# Side-chain swaps in a nanobody against a bacterial glutaredoxin

Target, a bacterial glutaredoxin: MKLVTIYTGPLCNYCDAAKRLLARNNVEYKEINIATVEGAMEEMIKKANGKRTIPQIFFDDQHIGGYDETRALEKENKLLELLK

Starting nanobody (VHH): EVQLVESGGGVVQPGGSLRLSCAASGFTFSRYQMYWYRQAAGIERELIASIMRDGVSGYVDSVKGRFTISRDNSENTMYLQMNSLRAEDTGLYYCAKGKEPVEGYYYPLEEDIDVWGQGTLVTVSS

Modelled complex:
Amino acid sequence: MKLVTIYTGPLCNYCDAAKRLLARNNVEYKEINIATVEGAMEEMIKKANGKRTIPQIFFDDQHIGGYDETRALEKENKLLELLK
Amino acid sequence: EVQLVESGGGVVQPGGSLRLSCAASGFTFSRYQMYWYRQAAGIERELIASIMRDGVSGYVDSVKGRFTISRDNSENTMYLQMNSLRAEDTGLYYCAKGKEPVEGYYYPLEEDIDVWGQGTLVTVSS
């Protein structure tokens, strides 16, 4: 199983939605809060090809995107396949 | 000229309600994520609520469940409905506009705020 990393921050409804999506699929994840973890916003931007919006979700080093992209994988029943 | 004008502040007893308005002009309001901040005496302004261009909202824990942010893109106006007000809610309330239109949620640093309103004072006292 690949490591799932989600970058989050305060006042972020879609961050909460993304965490609920991962949890309902029994996917464990590492949460990095860009407002409290030093350097995390810069790290996220680099890994996400310049994107500053949150959430940003990664399977190992593969950039999945935000909530919409991850929800699309769930709808296609491909979320768990990409994690293997 | 970009302008944000807050209104609706006033004096209210604990447990009371107020509805703040933020009238926006000089930009395409519907393309921007908007914010409410508040400032108590002697404290830096704090972000308390945000609303995305599609109406999805977020709140700090201290106001969650009591405050509701909303927007009317046809009227270029954002609102803050404040219920169950407490003494610690006393302060100057500002609306704010970020520098760039975005489609996703954009957590603002102070440098990301383009324009502030003048503020509207809310006083909660018994």
């Amino acid at each position: 199983m690949k490591l799932v990393t989600i970058y989050t921050g305060p006042l972020c409804n879609y961050c909460d939605a993304a965490k609920r999506l991962l949890a309902r699929n029994n996917v464990e994840y590492k949460e990095i809060n860009i407002a409290t973890v030093e350097g995390a916003m810069e790290e996220m931007i680099k890994k996400a090809n310049g994107k500053r919006t949150i959430p940003q979700i990664f399977f190992d080093d593969q950039h999945i995107g935000g909530y919409d992209e991850t929800r699309a994988l769930e709808k296609e029943n491909k979320l768990l396949e990409l994690l293997k | 000229e970009v302008q944000l004008v807050e209104s609706g502040g006033g004096v209210v007893q604990p447990g009371g309600s107020l509805r703040l308005s933020c009238a926006a002009s000089g930009f395409t309001f519907s393309r921007y994520q908007m914010y409410w901040y508040r400032q108590a005496a002697g404290i830096e302004r704090e972000l308390i609520a945000s609303i995305m261009r599609d109406g999805v909202s977020g709140y700090v824990d201290s106001v969650k469940g009591r405050f509701t942010i909303s927007r009317d893109n046809s009227e270029n106006t954002m609102y803050l409905q404040m219920n169950s007000l407490r003494a610690e809610d006393t302060g100057l309330y500002y609306c704010a506009k970020g520098k760039e239109p975005v489609e996703g949620y954009y957590y603002p640093l102070e440098e990301d705020i383009d324009v502030w309103g003048q503020g509207t004072l809310v006083t909660v006292s018994s």

The site consists of target loop residues P10, L11, C12, I34, A35, R52, T53 and I54, along with helix residues N13, Y14 and M41. The nanobody's CDR3 reaches much of it through Y105, Y106, Y107, L109 and D112. CDR2 lies against target N13 and Y14, while framework residues L47 and V60 rest on target L11.

Numbering runs sequentially along each chain and follows no antibody scheme. All structures and binding outcomes here are computed, and none has been checked by experiment.

## 1. Y107W

Binder Y107, in CDR3, rests on target P10 and A35, and its backbone hydrogen-bonds to target R52. With tryptophan here, predicted binding is much weaker, and the starting sequence remains the working design. The model finds no reliable placement for the variant, so contacts cannot explain the loss. The larger ring may be hard to fit into this loop as it stands.

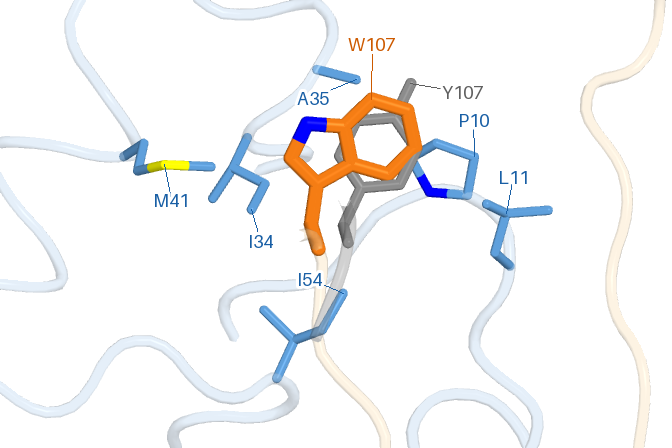
Y107W near target P10, I34, A35 and M41, with the old side chain in gray, the new one in orange and target residues in blue. In every panel, a dashed line is a polar contact in that particular model; the text goes by what most predictions agree on, which may be fewer bonds.

## 2. Y105K and Y107W

The same tryptophan is paired with lysine at CDR3 position 105. Binder Y105 lies against target L11, C12 and I54, hydrogen-bonds to the backbone of P10 and L11, and pairs its own backbone with that of I54. The modelled interface deteriorates sharply, and both swaps are dropped. No trustworthy complex emerges. Lysine is probably a poor stand-in for a ring among nonpolar neighbours, but Y107W alone already causes a large loss.

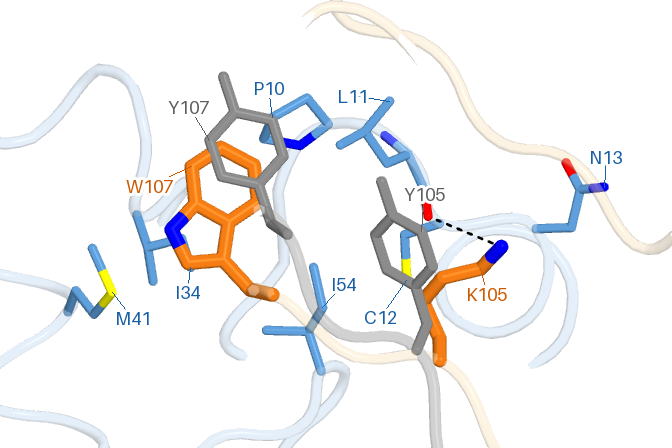
Y105K and Y107W with target P10, L11, C12, M41 and I54.

## 3. S57F and Y106F

Binder S57, in CDR2, only grazes target N13, while Y106, in CDR3, leans on target R52 and hydrogen-bonds to it. The variant is expected to be a weaker binder and is set aside. Its position on the target is uncertain. Either the added bulk at 57 or the missing hydroxyl at 106 could contribute.

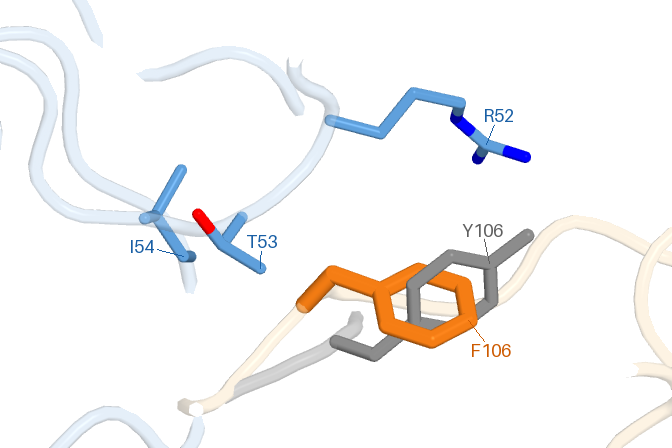
Y106F beside target R52, T53 and I54.

## 4. Y59F and L109M

Binder Y59, in CDR2, has marginal contact with target L11, and L109, in CDR3, sits against target M41. Predicted binding is essentially unchanged, so the working design stays as it is. F59 still just brushes L11, and M109 still meets M41. Both swaps roughly preserve size and shape, which probably explains why they are tolerated.

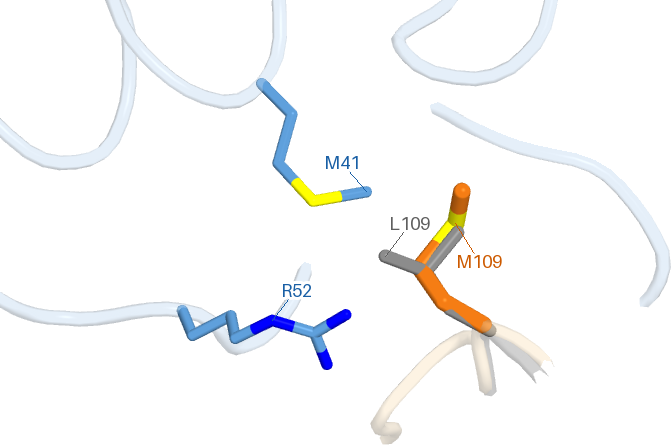
L109M beside target M41 and R52.

## 5. Y107I

Isoleucine replaces the CDR3 tyrosine that covers target P10 and A35. By the model, this variant is far less likely to bind, and it is not kept. There is no dependable structure to inspect. A short, branched side chain may be unable to span the surface that a flat ring covers.

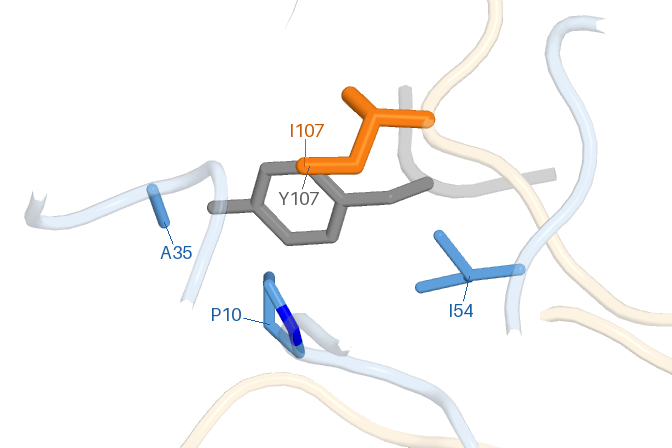
Y107I with target P10, A35 and I54.

## 6. S50R and M52W

Both swaps fall in CDR2, where binder S50 skims target L11 and binder M52 rests on target Y14. The pair is predicted to diminish binding greatly and is discarded. The model cannot settle on a bound arrangement. Both new side chains are bulkier, so crowding is plausible, though neither can be singled out.

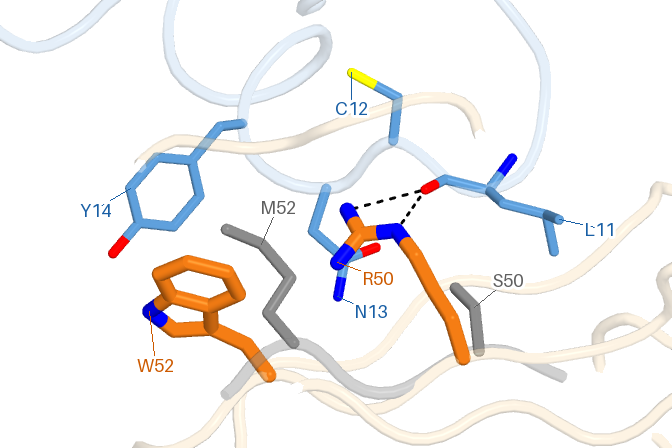
S50R and M52W with target L11, C12, N13 and Y14.

## 7. D54W and L109W

Tryptophans replace binder D54, a CDR2 residue at the fringe of target Y14, and binder L109, which contacts target M41. Predicted binding is weaker, and neither swap carries forward. The complex is too uncertain to assign contacts. Position 109 accepted methionine in variant 4, so an indole may be too large there, but the swap at 54 could equally be responsible.

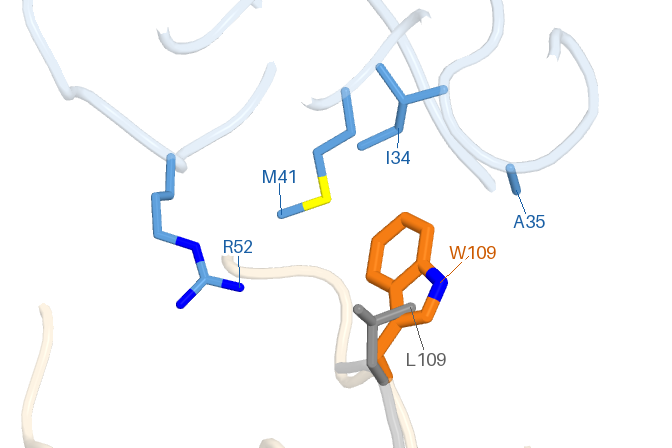
L109W near target I34, A35, M41 and R52.

## 8. G104N and Y105F

In CDR3, binder G104 lightly touches target T53, and Y105 hydrogen-bonds to the backbone of target P10 and L11. The modelled interface deteriorates, leaving the working design unchanged. No clear binding geometry is found. Phenylalanine lacks the tyrosine's hydrogen-bonding hydroxyl, and asparagine allows less backbone freedom than glycine. Either change might unsettle the loop.

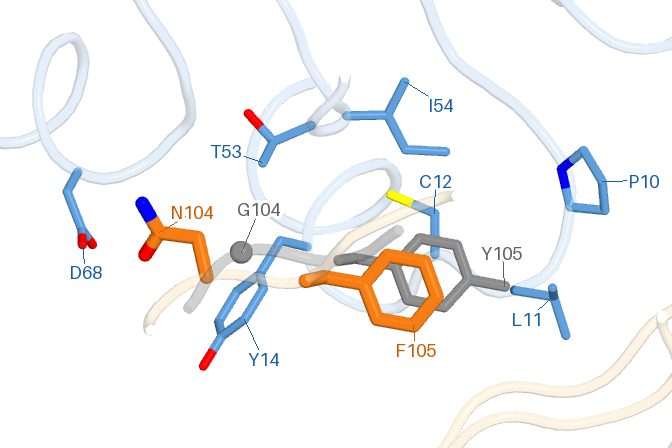
G104N and Y105F with target P10, L11, C12, T53 and I54.

## 9. Y59N

Binder Y59, which scarcely reaches target L11, becomes a small polar residue. The result is expected to be a weaker binder, so tyrosine stays. The model gives no reliable complex, and so faint an original contact hardly explains the loss. Since phenylalanine was tolerated in variant 4, the ring may help support the nanobody's own structure around CDR2.

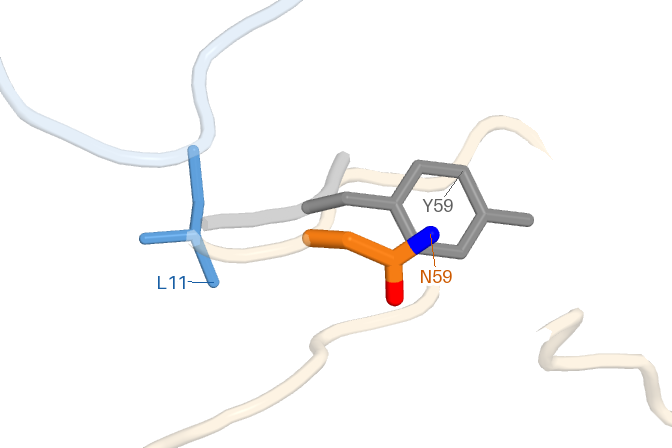
Y59N beside target L11.

## 10. Y106M

Methionine replaces binder Y106, the CDR3 residue that lies along target R52 and hydrogen-bonds to it. Predicted binding is much stronger, and this variant becomes the working design.

M106 stays against R52 without the hydrogen bond, and binder Y105 loses its bond to the backbone of target L11. The contacts therefore do not account for the gain. One possibility is that a flexible, nonpolar side chain fits the arginine's aliphatic stem better than a rigid ring does, which would also be consistent with the result for phenylalanine in variant 3.

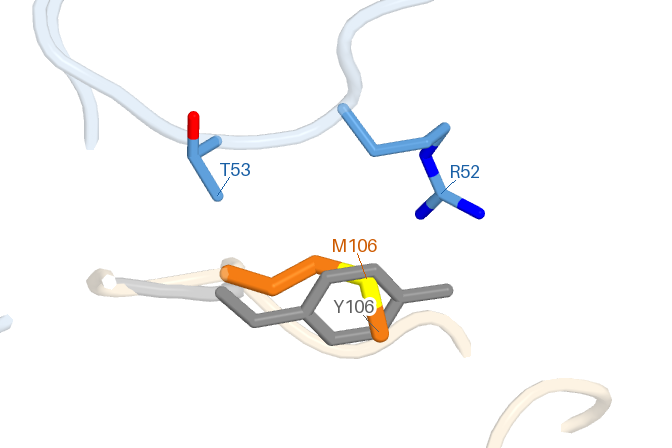
Y106M beside target R52 and T53.

## 11. Y105F and D112L

In the working design, binder Y105 hydrogen-bonds to the backbone of target P10, and D112, also in CDR3, forms a salt bridge with target R52. Swapping both is predicted to diminish binding severely, and the variant is dropped.

F105 keeps the contacts with target L11, C12 and I54, including the backbone pairing, but loses the bond to P10. L112 gives up the salt bridge and merely brushes target M41. These polar losses probably explain the result, though their shares cannot be separated.

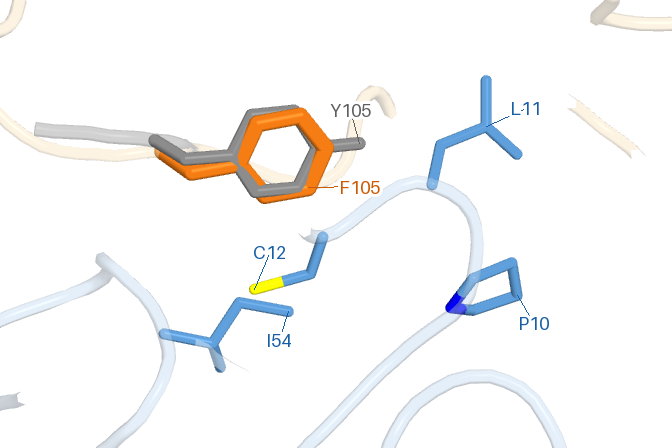
Y105F with target P10, L11, C12 and I54.

## 12. Y107W

Tryptophan again replaces binder Y107, which lies on target P10 and A35, this time with M106 beside it. The variant is much less likely to bind, by the model, and is not adopted. As in variant 1, no credible complex appears. Methionine next door is evidently not enough to accommodate the larger ring.

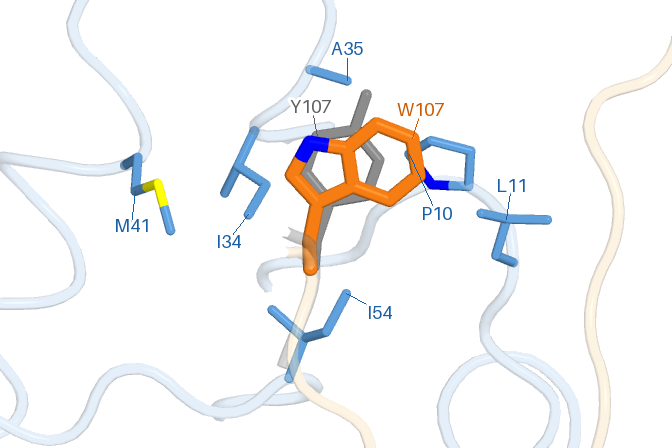
Y107W near target P10, L11, I34, A35 and M41.

## 13. G58D and M106V

Binder G58, in CDR2, sits at the edge of target L11, while M106 rests on target R52. The modelled interface deteriorates markedly, so both original residues stay.

D58 contacts target L11 and hydrogen-bonds to the backbone of C12 and N13, but it also comes close to the negatively charged target D16. V106 meets target R52 and T53, and binder Y105 regains its bond to L11. Charge repulsion, the loss of glycine's flexibility or a poorer fit of valine may outweigh the added contacts.

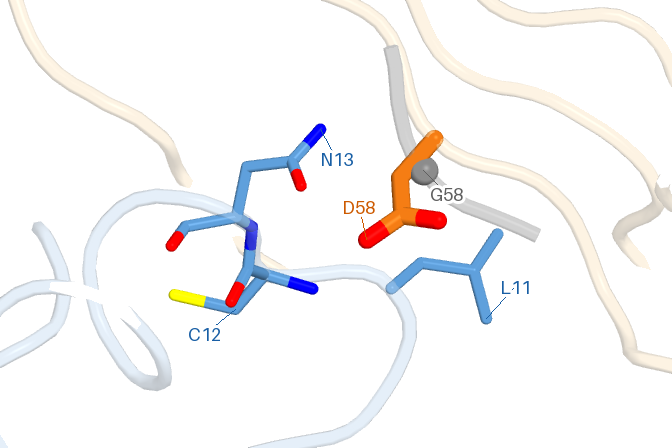
G58D beside target L11, C12 and N13.

## 14. M52F and L109Q

Binder M52 lies against target Y14, and binder L109 against target M41. With both swapped, predicted binding is far weaker, and the working design is retained. F52 has no stable contact with the target, Q109 still reaches M41, and binder Y105 recovers its bond to the backbone of target L11. Lost packing at Y14 is a likely cost, as is a polar amide against methionine.

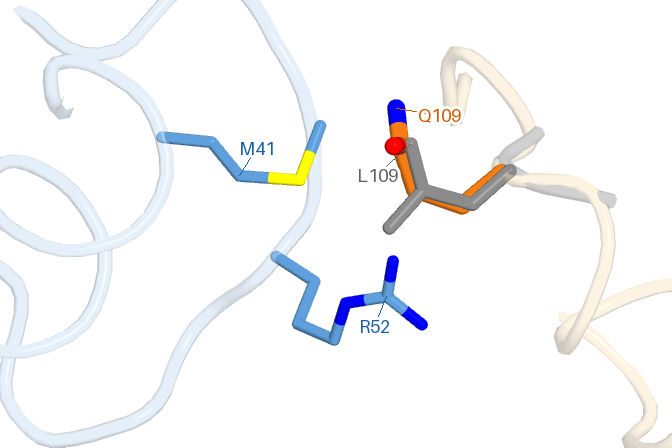
L109Q beside target M41 and R52.

## 15. G98L and Y107W

Both swaps lie in CDR3, where binder G98 makes no lasting contact with the target and Y107 covers target P10 and A35. The pair is predicted to boost binding, and both join M106 in the working design.

W107 spreads across target P10, I34, A35 and M41, and its backbone hydrogen-bonds to target R52. L98 still has no consistent target contact. Yet G98L is the only difference from variant 12, so it matters when tryptophan is present, perhaps by shaping the loop so that the indole can settle on this nonpolar patch. Its effect without W107 is untested.

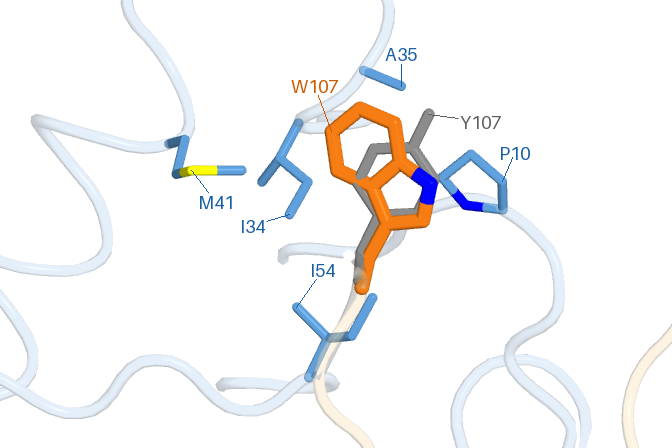
Y107W with target P10, I34, A35, M41 and I54.

## 16. S57I and G58F

In the working design, the backbone of binder S57 hydrogen-bonds to target N13, and G58 just grazes target L11. This variant is expected to be a much weaker binder and is discarded. The model cannot place it with confidence. Two bulky side chains may crowd or distort a stretch of CDR2 that runs close to the target.

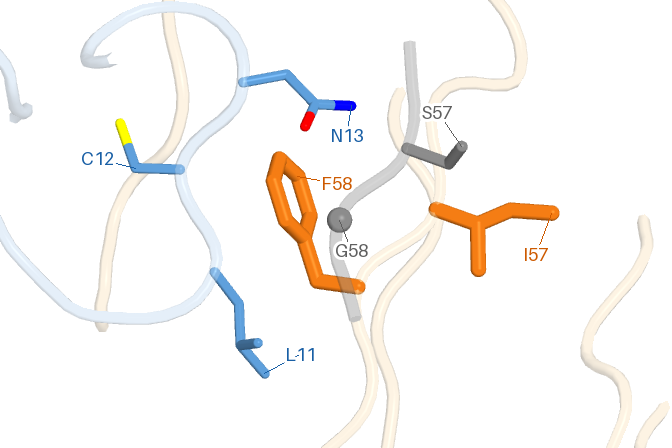
S57I and G58F near target L11, C12 and N13.

## 17. S50G

Glycine removes the side chain of binder S50, a CDR2 residue in slight contact with target L11. Predicted binding is much weaker, and serine stays. No dependable complex is available to explain why. Serine may support the local fold, which would also fit the loss seen with arginine in variant 6.

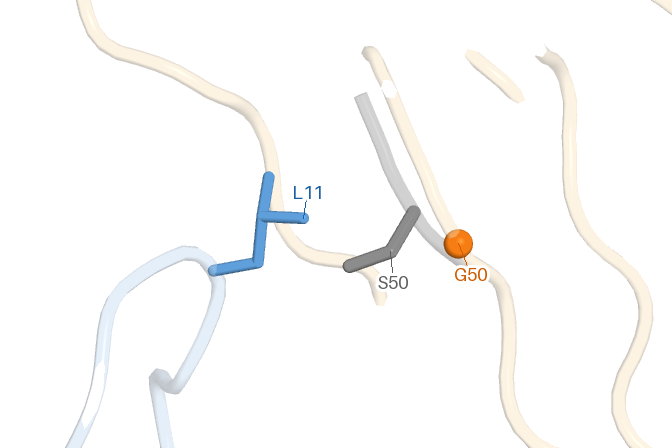
S50G beside target L11.

## The final design

The best design is variant 15, which carries G98L, Y106M and Y107W. Its predicted binding is much stronger than that of the starting nanobody, and its interface is modelled with confidence.

Final sequence: EVQLVESGGGVVQPGGSLRLSCAASGFTFSRYQMYWYRQAAGIERELIASIMRDGVSGYVDSVKGRFTISRDNSENTMYLQMNSLRAEDTGLYYCAKLKEPVEGYMWPLEEDIDVWGQGTLVTVSS

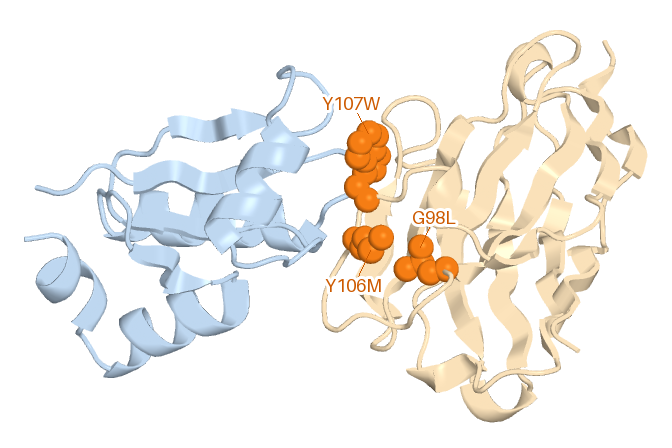
The whole final complex, with the target in pale blue, the binder in pale orange and the side chains that differ from the start as orange spheres.

## What this target wants from a binder

The predictions favor an interface led by CDR3. Binder position 105 appears to suit tyrosine, whose ring covers target L11, C12 and I54 while its hydroxyl reaches the backbone of P10. Around target R52, the favored arrangement is a flexible methionine at binder 106 and a negative charge at 112. Tryptophan at binder 107 covers the nonpolar patch of target P10, I34, A35 and M41, but is favored only in the variant that also has L98. A medium-sized nonpolar residue at binder 109, leucine or methionine, suits target M41, and binder V102 adds contact with target T53.

On the CDR2 side, the predictions favor keeping binder M52 and V56 against target Y14, serine at 50, small residues at 57 and 58, and an aromatic ring at 59. Framework L47 and V60 remain against target L11, though neither was varied.

The model disfavors variants that add bulk to CDR2, bring an acidic residue near target D16, or remove the binder's Y105 hydroxyl or D112 salt bridge. These cautions come from paired swaps, so the cost of each single change remains uncertain.